# A nanobody against a DUF6869 domain

The target is a DUF6869 domain-containing protein from Gammaproteobacteria. Its site is largely helical, bordered by loops, and mixes aromatic with charged side chains.

Target sequence: MNALPELVSAYLIHYRSKDDALAWAYEAVDCAMHDLEHGVSLCLALIEAATNDAEIAYVASGPLEDLLTRVGCAAAEALEAPARRSSKVRLALSCVWLSPKASAYKKWYSLTQQYAYKNQGVGF

Starting nanobody: QVQLQESGGGLVQAGGSLRLSCTTSGLWYRLHLLSWFRQAPGEEREFVGAIRRSGDNTDYADSVKGRFTISRDNAKNTFYLQMNSLKTEDTAVYYCAAAEIVRGRNPERYDYWGQGTQVTVSS

A model of the two together, with the target as the first chain:
């Protein structure tokens, strides 16, 4: 995995600029969303580097939702302490939508209720 | 630059089935919400259904729930609308749409649109 700050920066620049030359950042982030430790670290770094609510929602509905879907309950558990400490993490969790049958659903839902940040107009 | 193209429209008898495809070019993975809309002559564009990037969550308009199914194939950068038990009131131009951020059913919240494909249901 390349340096975390470089990947985080490229991913968000890719979102902002829609530049196809930065597609490698998407691929690297997507690959990381199969691994608990790297996926959680990367999602948190992306969320903290985001500069506005739209970027937080983009990270949430992309890689964060992928992490929760693919890794499951363990990822949701790992996000509890960050959600307690960071309003940006709470906003990101509120932008995630999981199936009630997903292994992460109950823990993710609990986090959204306990640490919820209501984001107007995001989600279904 | 993301471009969407519908295919699979046509004429079908009531009670029949039809499958629409929406193929994307460009940055598929930026598209976090994938949706179908439809528009009959003289009507406003109506939400039909949506699927999240994860593939786990779908949302359908009440008028199509139970009859229409959205699915996706990430390897082909394509998503589909399977339409069963078609009724004459399903006649419309069908549009695929996509958004980078999930913001609900309002067509003004979608970033990219296809050109539309005609579906005609005859009795």
């Amino acid at each position: 995995m390349n340096a975390l700050p470089e990947l985080v920066s490229a991913y968000l620049i890719h979102y902002r600029s829609k530049d196809d030359a930065l597609a490698w950042a998407y691929e690297a982030v997507d690959c990381a969303m199969h691994d608990l430790e790297h996926g959680v670290s990367l999602c948190l770094a992306l969320i903290e580097a985001a500069t506005n609510d739209a970027e937080i929602a983009y990270v949430a509905s992309g890689p964060l939702e992928d992490l929760l879907t693919r890794v499951g309950c363990a990822a949701a558990e790992a996000l509890e302490a960050p959600a307690r400490r960071s309003s940006k993490v709470r906003l990101a969790l509120s932008c995630v939508w999981l199936s009630p049958k997903a292994s992460a659903y109950k823990k993710w839902y609990s986090l959204t209720q306990q640490y919820a940040y209501k984001n107007q107009g995001v989600g279904f | 630059q993301v471009q969407l193209q519908e295919s699979g429209g046509g004429l079908v008898q009531a009670g029949g089935s039809l499958r629409l495809s929406c193929t994307t070019s460009g940055l598929w993975y930026r598209l976090h919400l994938l949706s179908w809309f439809r528009q009959a002559p003289g009507e406003e564009r109506e939400f039909v259904g949506a699927i999240r990037r994860s593939g786990d969550n779908t949302d359908y308009a009440d008028s199509v729930k139970g009859r229409f199914t959205i699915s996706r194939d990430n390897a082909k950068n394509t998503f589909y609308l399977q339409m069963n038990s078609l009724k004459t009131e399903d006649t419309a131009v069908y549009y695929c749409a996509a958004a980078e951020i999930v913001r609900g059913r309002n067509p003004e919240r979608y970033d990219y649109w296809g050109q539309g494909t005609q579906v005609t249901v005859s009795s």

All structures and outcomes here were computed, and no affinity was measured. Numbering is sequential along each chain rather than following an antibody scheme. Every mutation was in the binder, and each variant was compared with its parent, the best design up to that point.

## The CDR loops around the helical face

Phenylalanine in place of Leu27 probably made no real difference to predicted affinity. The CDR1 ring kept leucine's contact with target Asp20 and also reached Lys18, apparently to little effect. It was not kept.

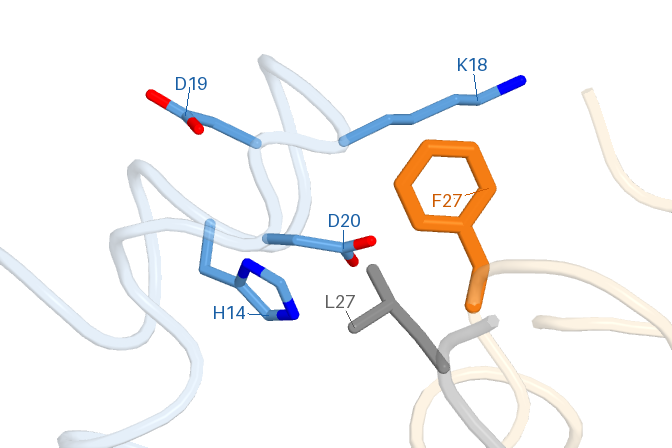
Phenylalanine in place of Leu27 near target Lys18 and Asp20, with the old side chain gray, the new one orange and target residues blue. Only one of the repeated predictions is pictured each time, with dashes for its possible hydrogen bonds; the text goes by what most predictions agree on, which may be fewer bonds.

The variant with phenylalanine in place of Ile101 and leucine in place of Val102 was predicted to bind more loosely and was dropped. In CDR3, Phe101 added target Tyr15, Ala57 and Ser61 to isoleucine's Ala54 and Tyr58, while position 102 stayed peripheral. Binder Ser54 lost its hydrogen bond to target Glu65, so the added bulk may have shifted the fit.

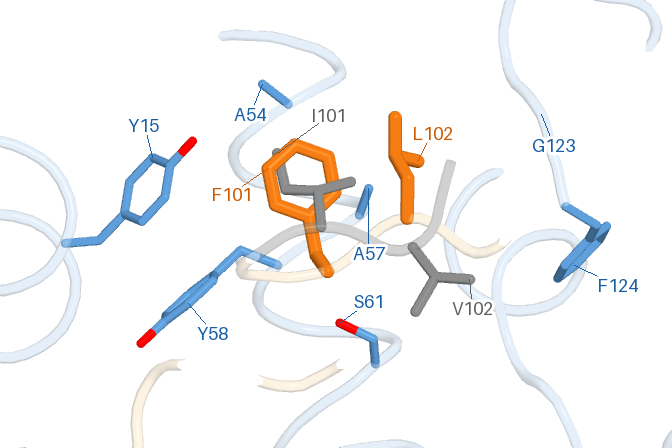
Phenylalanine in place of Ile101 and leucine in place of Val102, near target Tyr15, Tyr58 and Ser61.

Tyrosine in place of Arg52, with glutamine in place of Asp56, shifted predicted binding sharply for the worse, and the parent stayed. In CDR2, Arg52 had paired with target Glu65 and lain against Trp97, while Asp56 only grazed Ser99. The variant could not be placed reliably on the target, leaving the cause unresolved.

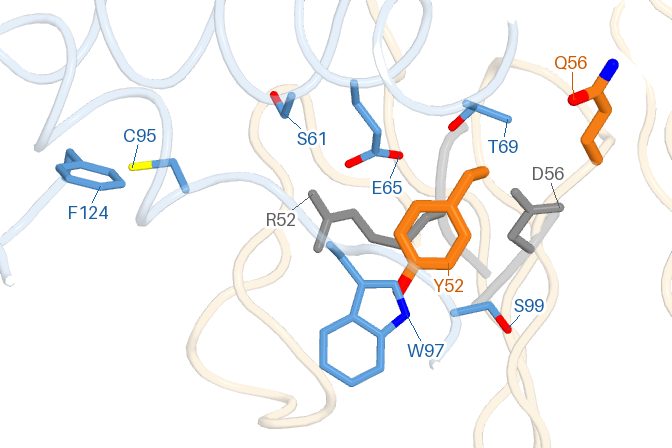
Tyrosine in place of Arg52 and glutamine in place of Asp56, near target Glu65, Trp97 and Ser99.

My read on threonine in place of Val102 was that predicted affinity hardly changed. These similarly shaped residues both just brushed target Ser61 and Phe124, perhaps too lightly for polarity to matter. Valine stayed.

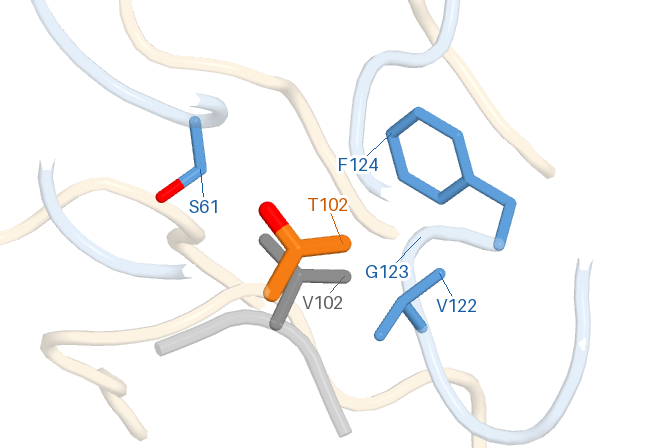
Threonine in place of Val102, near target Ser61 and Phe124.

The sequence carrying aspartate in place of Tyr29 bound more loosely in the model and was set aside. This CDR1 position still touched target Tyr26, now with a backbone hydrogen bond, but lost His14. A negative charge may have been unwelcome near target Asp20.

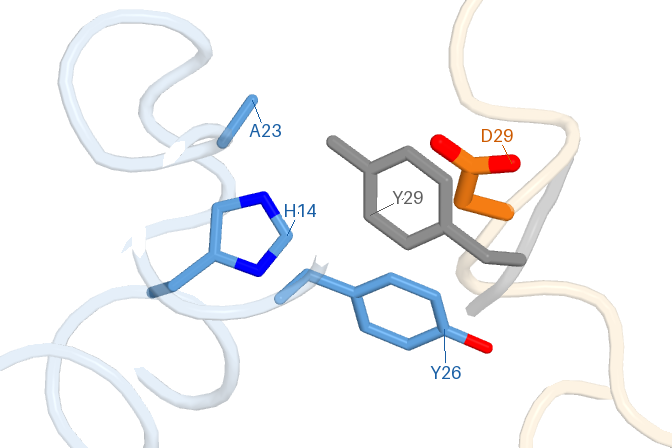
Aspartate in place of Tyr29, near target His14, Ala23 and Tyr26.

## The Trp97 flank and the acidic patch

Leucine in place of Gly104 left predicted binding where it was and was not adopted. It met target Trp97 where glycine had no steady contact, but lost hydrogen bonds from binder His32 and Ser54 may have offset that gain.

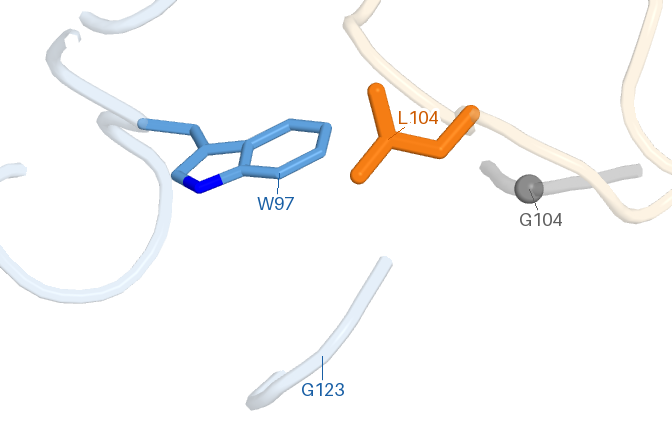
Leucine in place of Gly104, near target Trp97 and Gly123.

Asparagine in place of Thr58 probably had little effect on predicted affinity, and the parent stood. Threonine had no lasting contact and asparagine only skimmed target Trp97, consistent with a position outside the main interface.

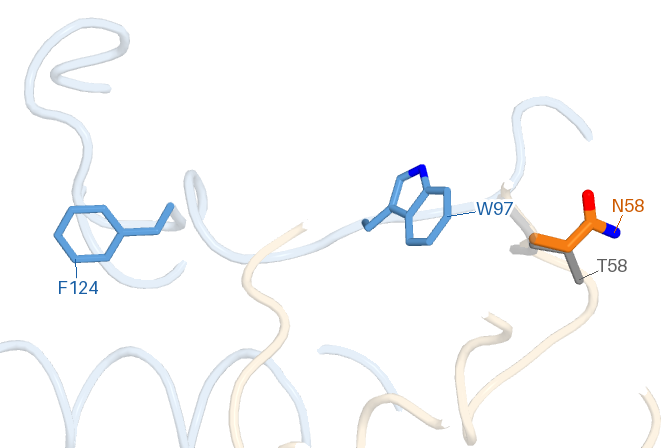
Asparagine in place of Thr58, near target Trp97 and Phe124.

The variant with lysine in place of Arg53 was predicted to bind more tightly and became the parent. Arginine had touched target Gly62 and formed a salt bridge with Asp66, whereas lysine merely grazed Tyr26. Local contacts therefore did not explain the gain. It may have come from CDR1, where binder Tyr29 gained hydrogen bonds to target Asp20 and Tyr26.

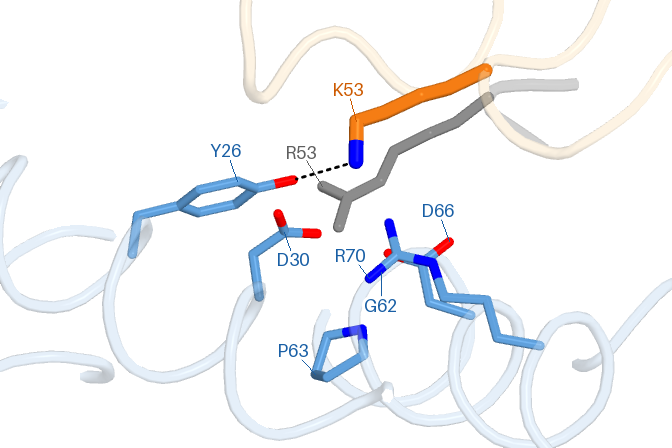
Lysine in place of Arg53, near target Tyr26, Gly62 and Asp66.

Phenylalanine in place of Leu27, put into this parent, made predicted binding much worse and was rejected. The ring added target Asp20 to leucine's Lys18 contact, but binder Arg30 left target Tyr26 and binder Val102 lost its backbone hydrogen bond to target Ser61. The same mutation had been neutral earlier, so its effect appeared to depend on context.

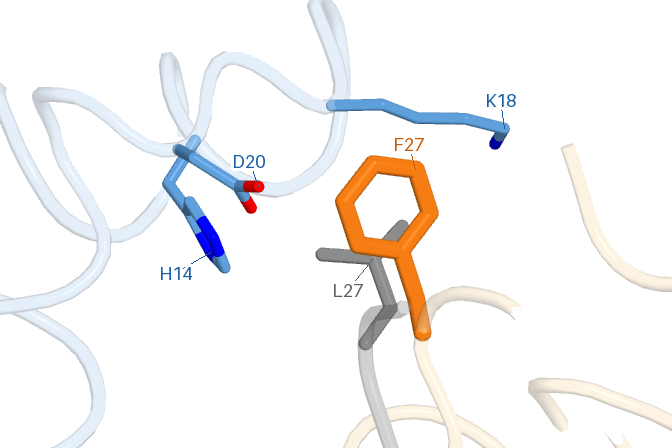
Phenylalanine in place of Leu27, near target His14, Lys18 and Asp20.

Phenylalanine in place of Leu27, together with glycine in place of Arg52, gave a probable gain in predicted affinity, and both were carried forward. Phe27 again touched target Lys18 and Asp20. Arg52, already without its salt bridge, had rested on target Trp97, which glycine scarcely reached. Binder Phe47 and Ala50 now met target Phe124, and binder Lys53 met Asp66. Only Gly52 separated this variant from the previous one, suggesting that removing the long side chain let this flank settle closer.

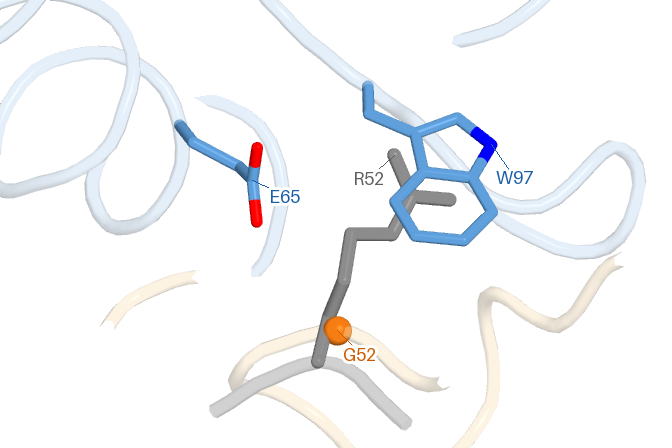
Glycine in place of Arg52, near target Glu65 and Trp97.

## The Tyr58 helix and the surfaces beside it

The sequence with tryptophan in place of His32 was predicted to bind far more loosely and was discarded. Both CDR1 rings lay against target Tyr58, Ser61 and Gly62, but tryptophan lacked histidine's hydrogen bond to Tyr26. Binder Lys53 also lost its bond to that tyrosine, suggesting that the larger ring disturbed its neighbors.

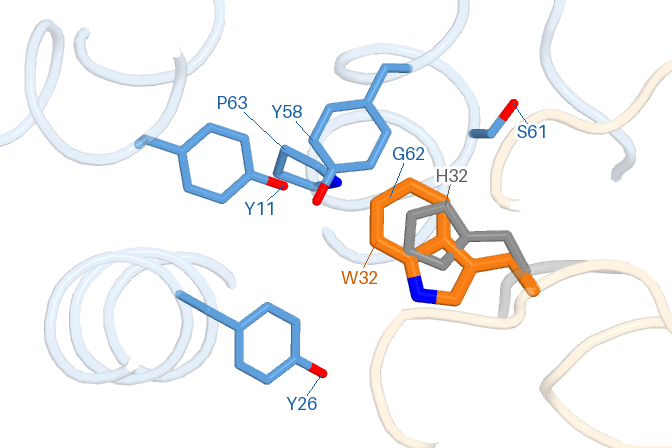
Tryptophan in place of His32, near target Tyr26, Tyr58, Ser61 and Gly62.

Leucine in place of Ala50, with glutamate in place of Ile101, moved predicted binding strongly in the unfavorable direction, so neither was kept. Position 50 traded target Phe124 for Trp97, and binder Leu33 and Phe47 also lost Phe124. Glu101 hydrogen-bonded to target Tyr15 but gave up Ala54. Crowding at 50 or charge on a nonpolar patch at 101 could have been responsible.

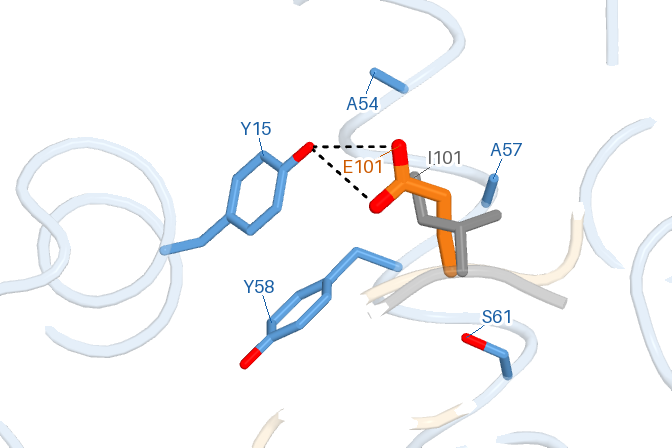
Glutamate in place of Ile101, near target Tyr15, Ala54, Ala57 and Tyr58.

I read asparagine in place of Tyr29 as a likely gain in predicted affinity, and it entered the parent. It gave up target His14 but kept the packing and backbone hydrogen bond with Tyr26. Binder Phe27 moved from target Lys18 onto His14, Ala23 and Tyr26, apparently taking the vacated space. Aspartate had made the same local contacts, but it was charged and its parent lacked Phe27; either difference could explain the contrast.

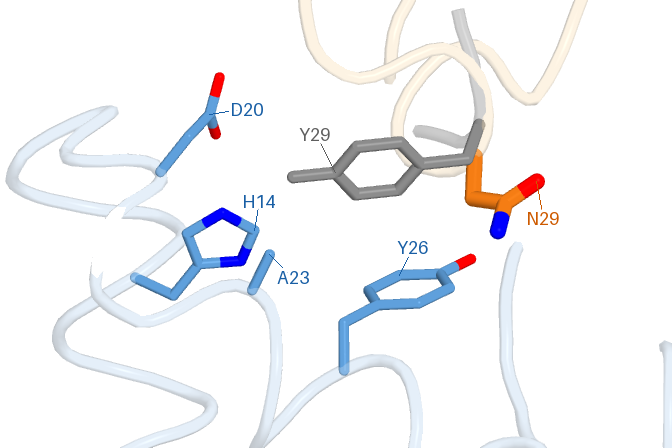
Asparagine in place of Tyr29, near target His14, Ala23 and Tyr26.

The variant combining tyrosine in place of His32 with methionine in place of Thr58 bound far more loosely in the model and was dropped. Position 58 still only brushed target Trp97. Tyr32 kept target Tyr58, Ser61 and Gly62 but lost Tyr26, while binder Phe27 lost its newly gained contacts. The resemblance to the tryptophan variant pointed toward position 32, though this pair did not isolate it.

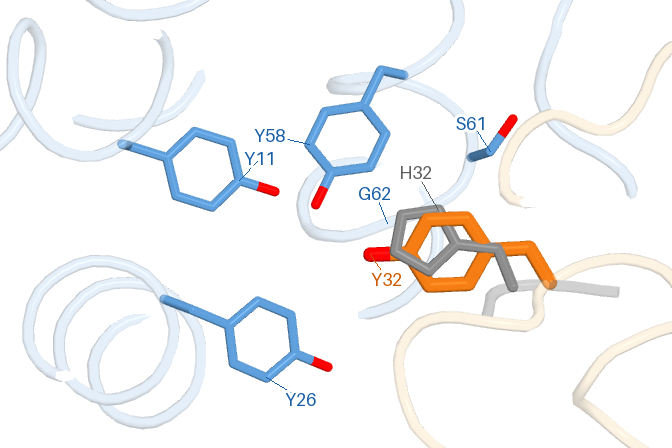
Tyrosine in place of His32, near target Tyr26, Tyr58, Ser61 and Gly62.

Valine in place of Ala50, with leucine in place of Val102, shifted predicted binding unfavorably, and the parent stayed. Val50 added target Trp97 to Phe124. Position 102, by now well engaged, kept target Ser61, Trp97 and Phe124 but exchanged Val122 for Val96. Hydrogen bonds from binder Asn57 to target Glu65 and binder Gly104 to target Val122 disappeared, perhaps because the extra bulk held the surfaces apart.

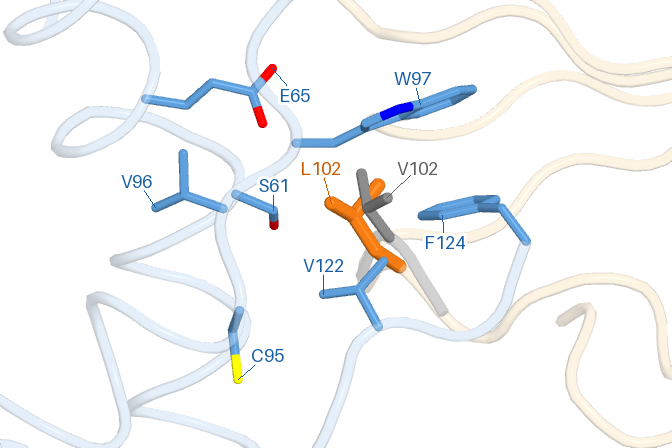
Leucine in place of Val102, near target Ser61, Val96, Trp97, Val122 and Phe124.

Asparagine in place of Phe27 probably cost predicted affinity and was not kept. A hydrogen bond to target His14 replaced the ring's packing across His14, Asp20, Ala23, Tyr26 and Glu27, and binder Arg30 lost its salt bridge to target Asp20. The small amide likely covered too little of this surface.

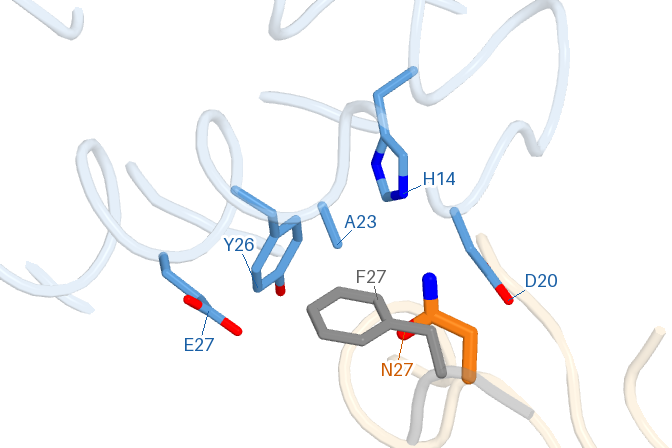
Asparagine in place of Phe27, near target His14, Asp20, Ala23, Tyr26 and Glu27.

## The whole interface

The best design carried Phe27, Asn29, Gly52 and Lys53. It had a confidently modelled interface and was predicted to bind far better than the starting nanobody.

Final sequence: QVQLQESGGGLVQAGGSLRLSCTTSGFWNRLHLLSWFRQAPGEEREFVGAIGKSGDNTDYADSVKGRFTISRDNAKNTFYLQMNSLKTEDTAVYYCAAAEIVRGRNPERYDYWGQGTQVTVSS

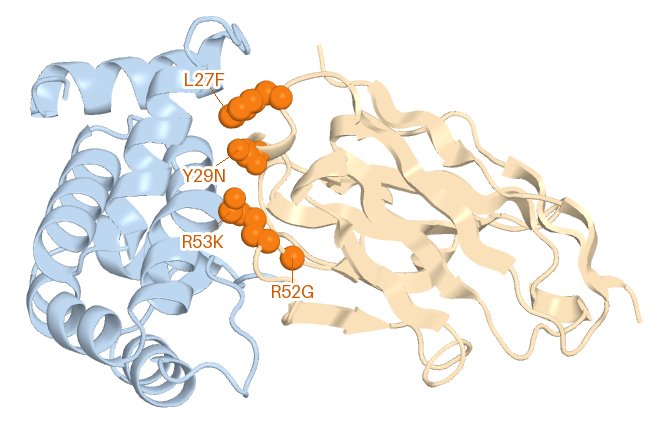
The final complex, with the target pale blue, the binder pale orange and side chains that differ from the start as orange spheres.

In CDR1, the predictions favored an aromatic ring at binder position 27 over target His14, Ala23 and Tyr26, provided it came with Gly52 and ideally a small, neutral residue at 29. They favored histidine at 32, between target Tyr26 and the Tyr58 helix. Compact nonpolar residues suited the rest: binder Ile101 against target Ala54, Ala57 and Tyr58, and binder Leu33, Ala50 and Val102 around target Trp97 and Phe124.

Complementary charges surrounded this packing in the final model, with binder Arg30, Lys53 and Glu100 paired with target Asp20, Asp66 and Lys18, respectively. Of these, only position 53 was varied, and lysine was preferred to arginine.

The predictions argued against larger rings at 32, aspartate at 29 and a small polar residue at 27. Variants with extra bulk at 50, 101 or 102, glutamate at 101 or tyrosine at 52 also fared worse, although those mutations were only tested in pairs.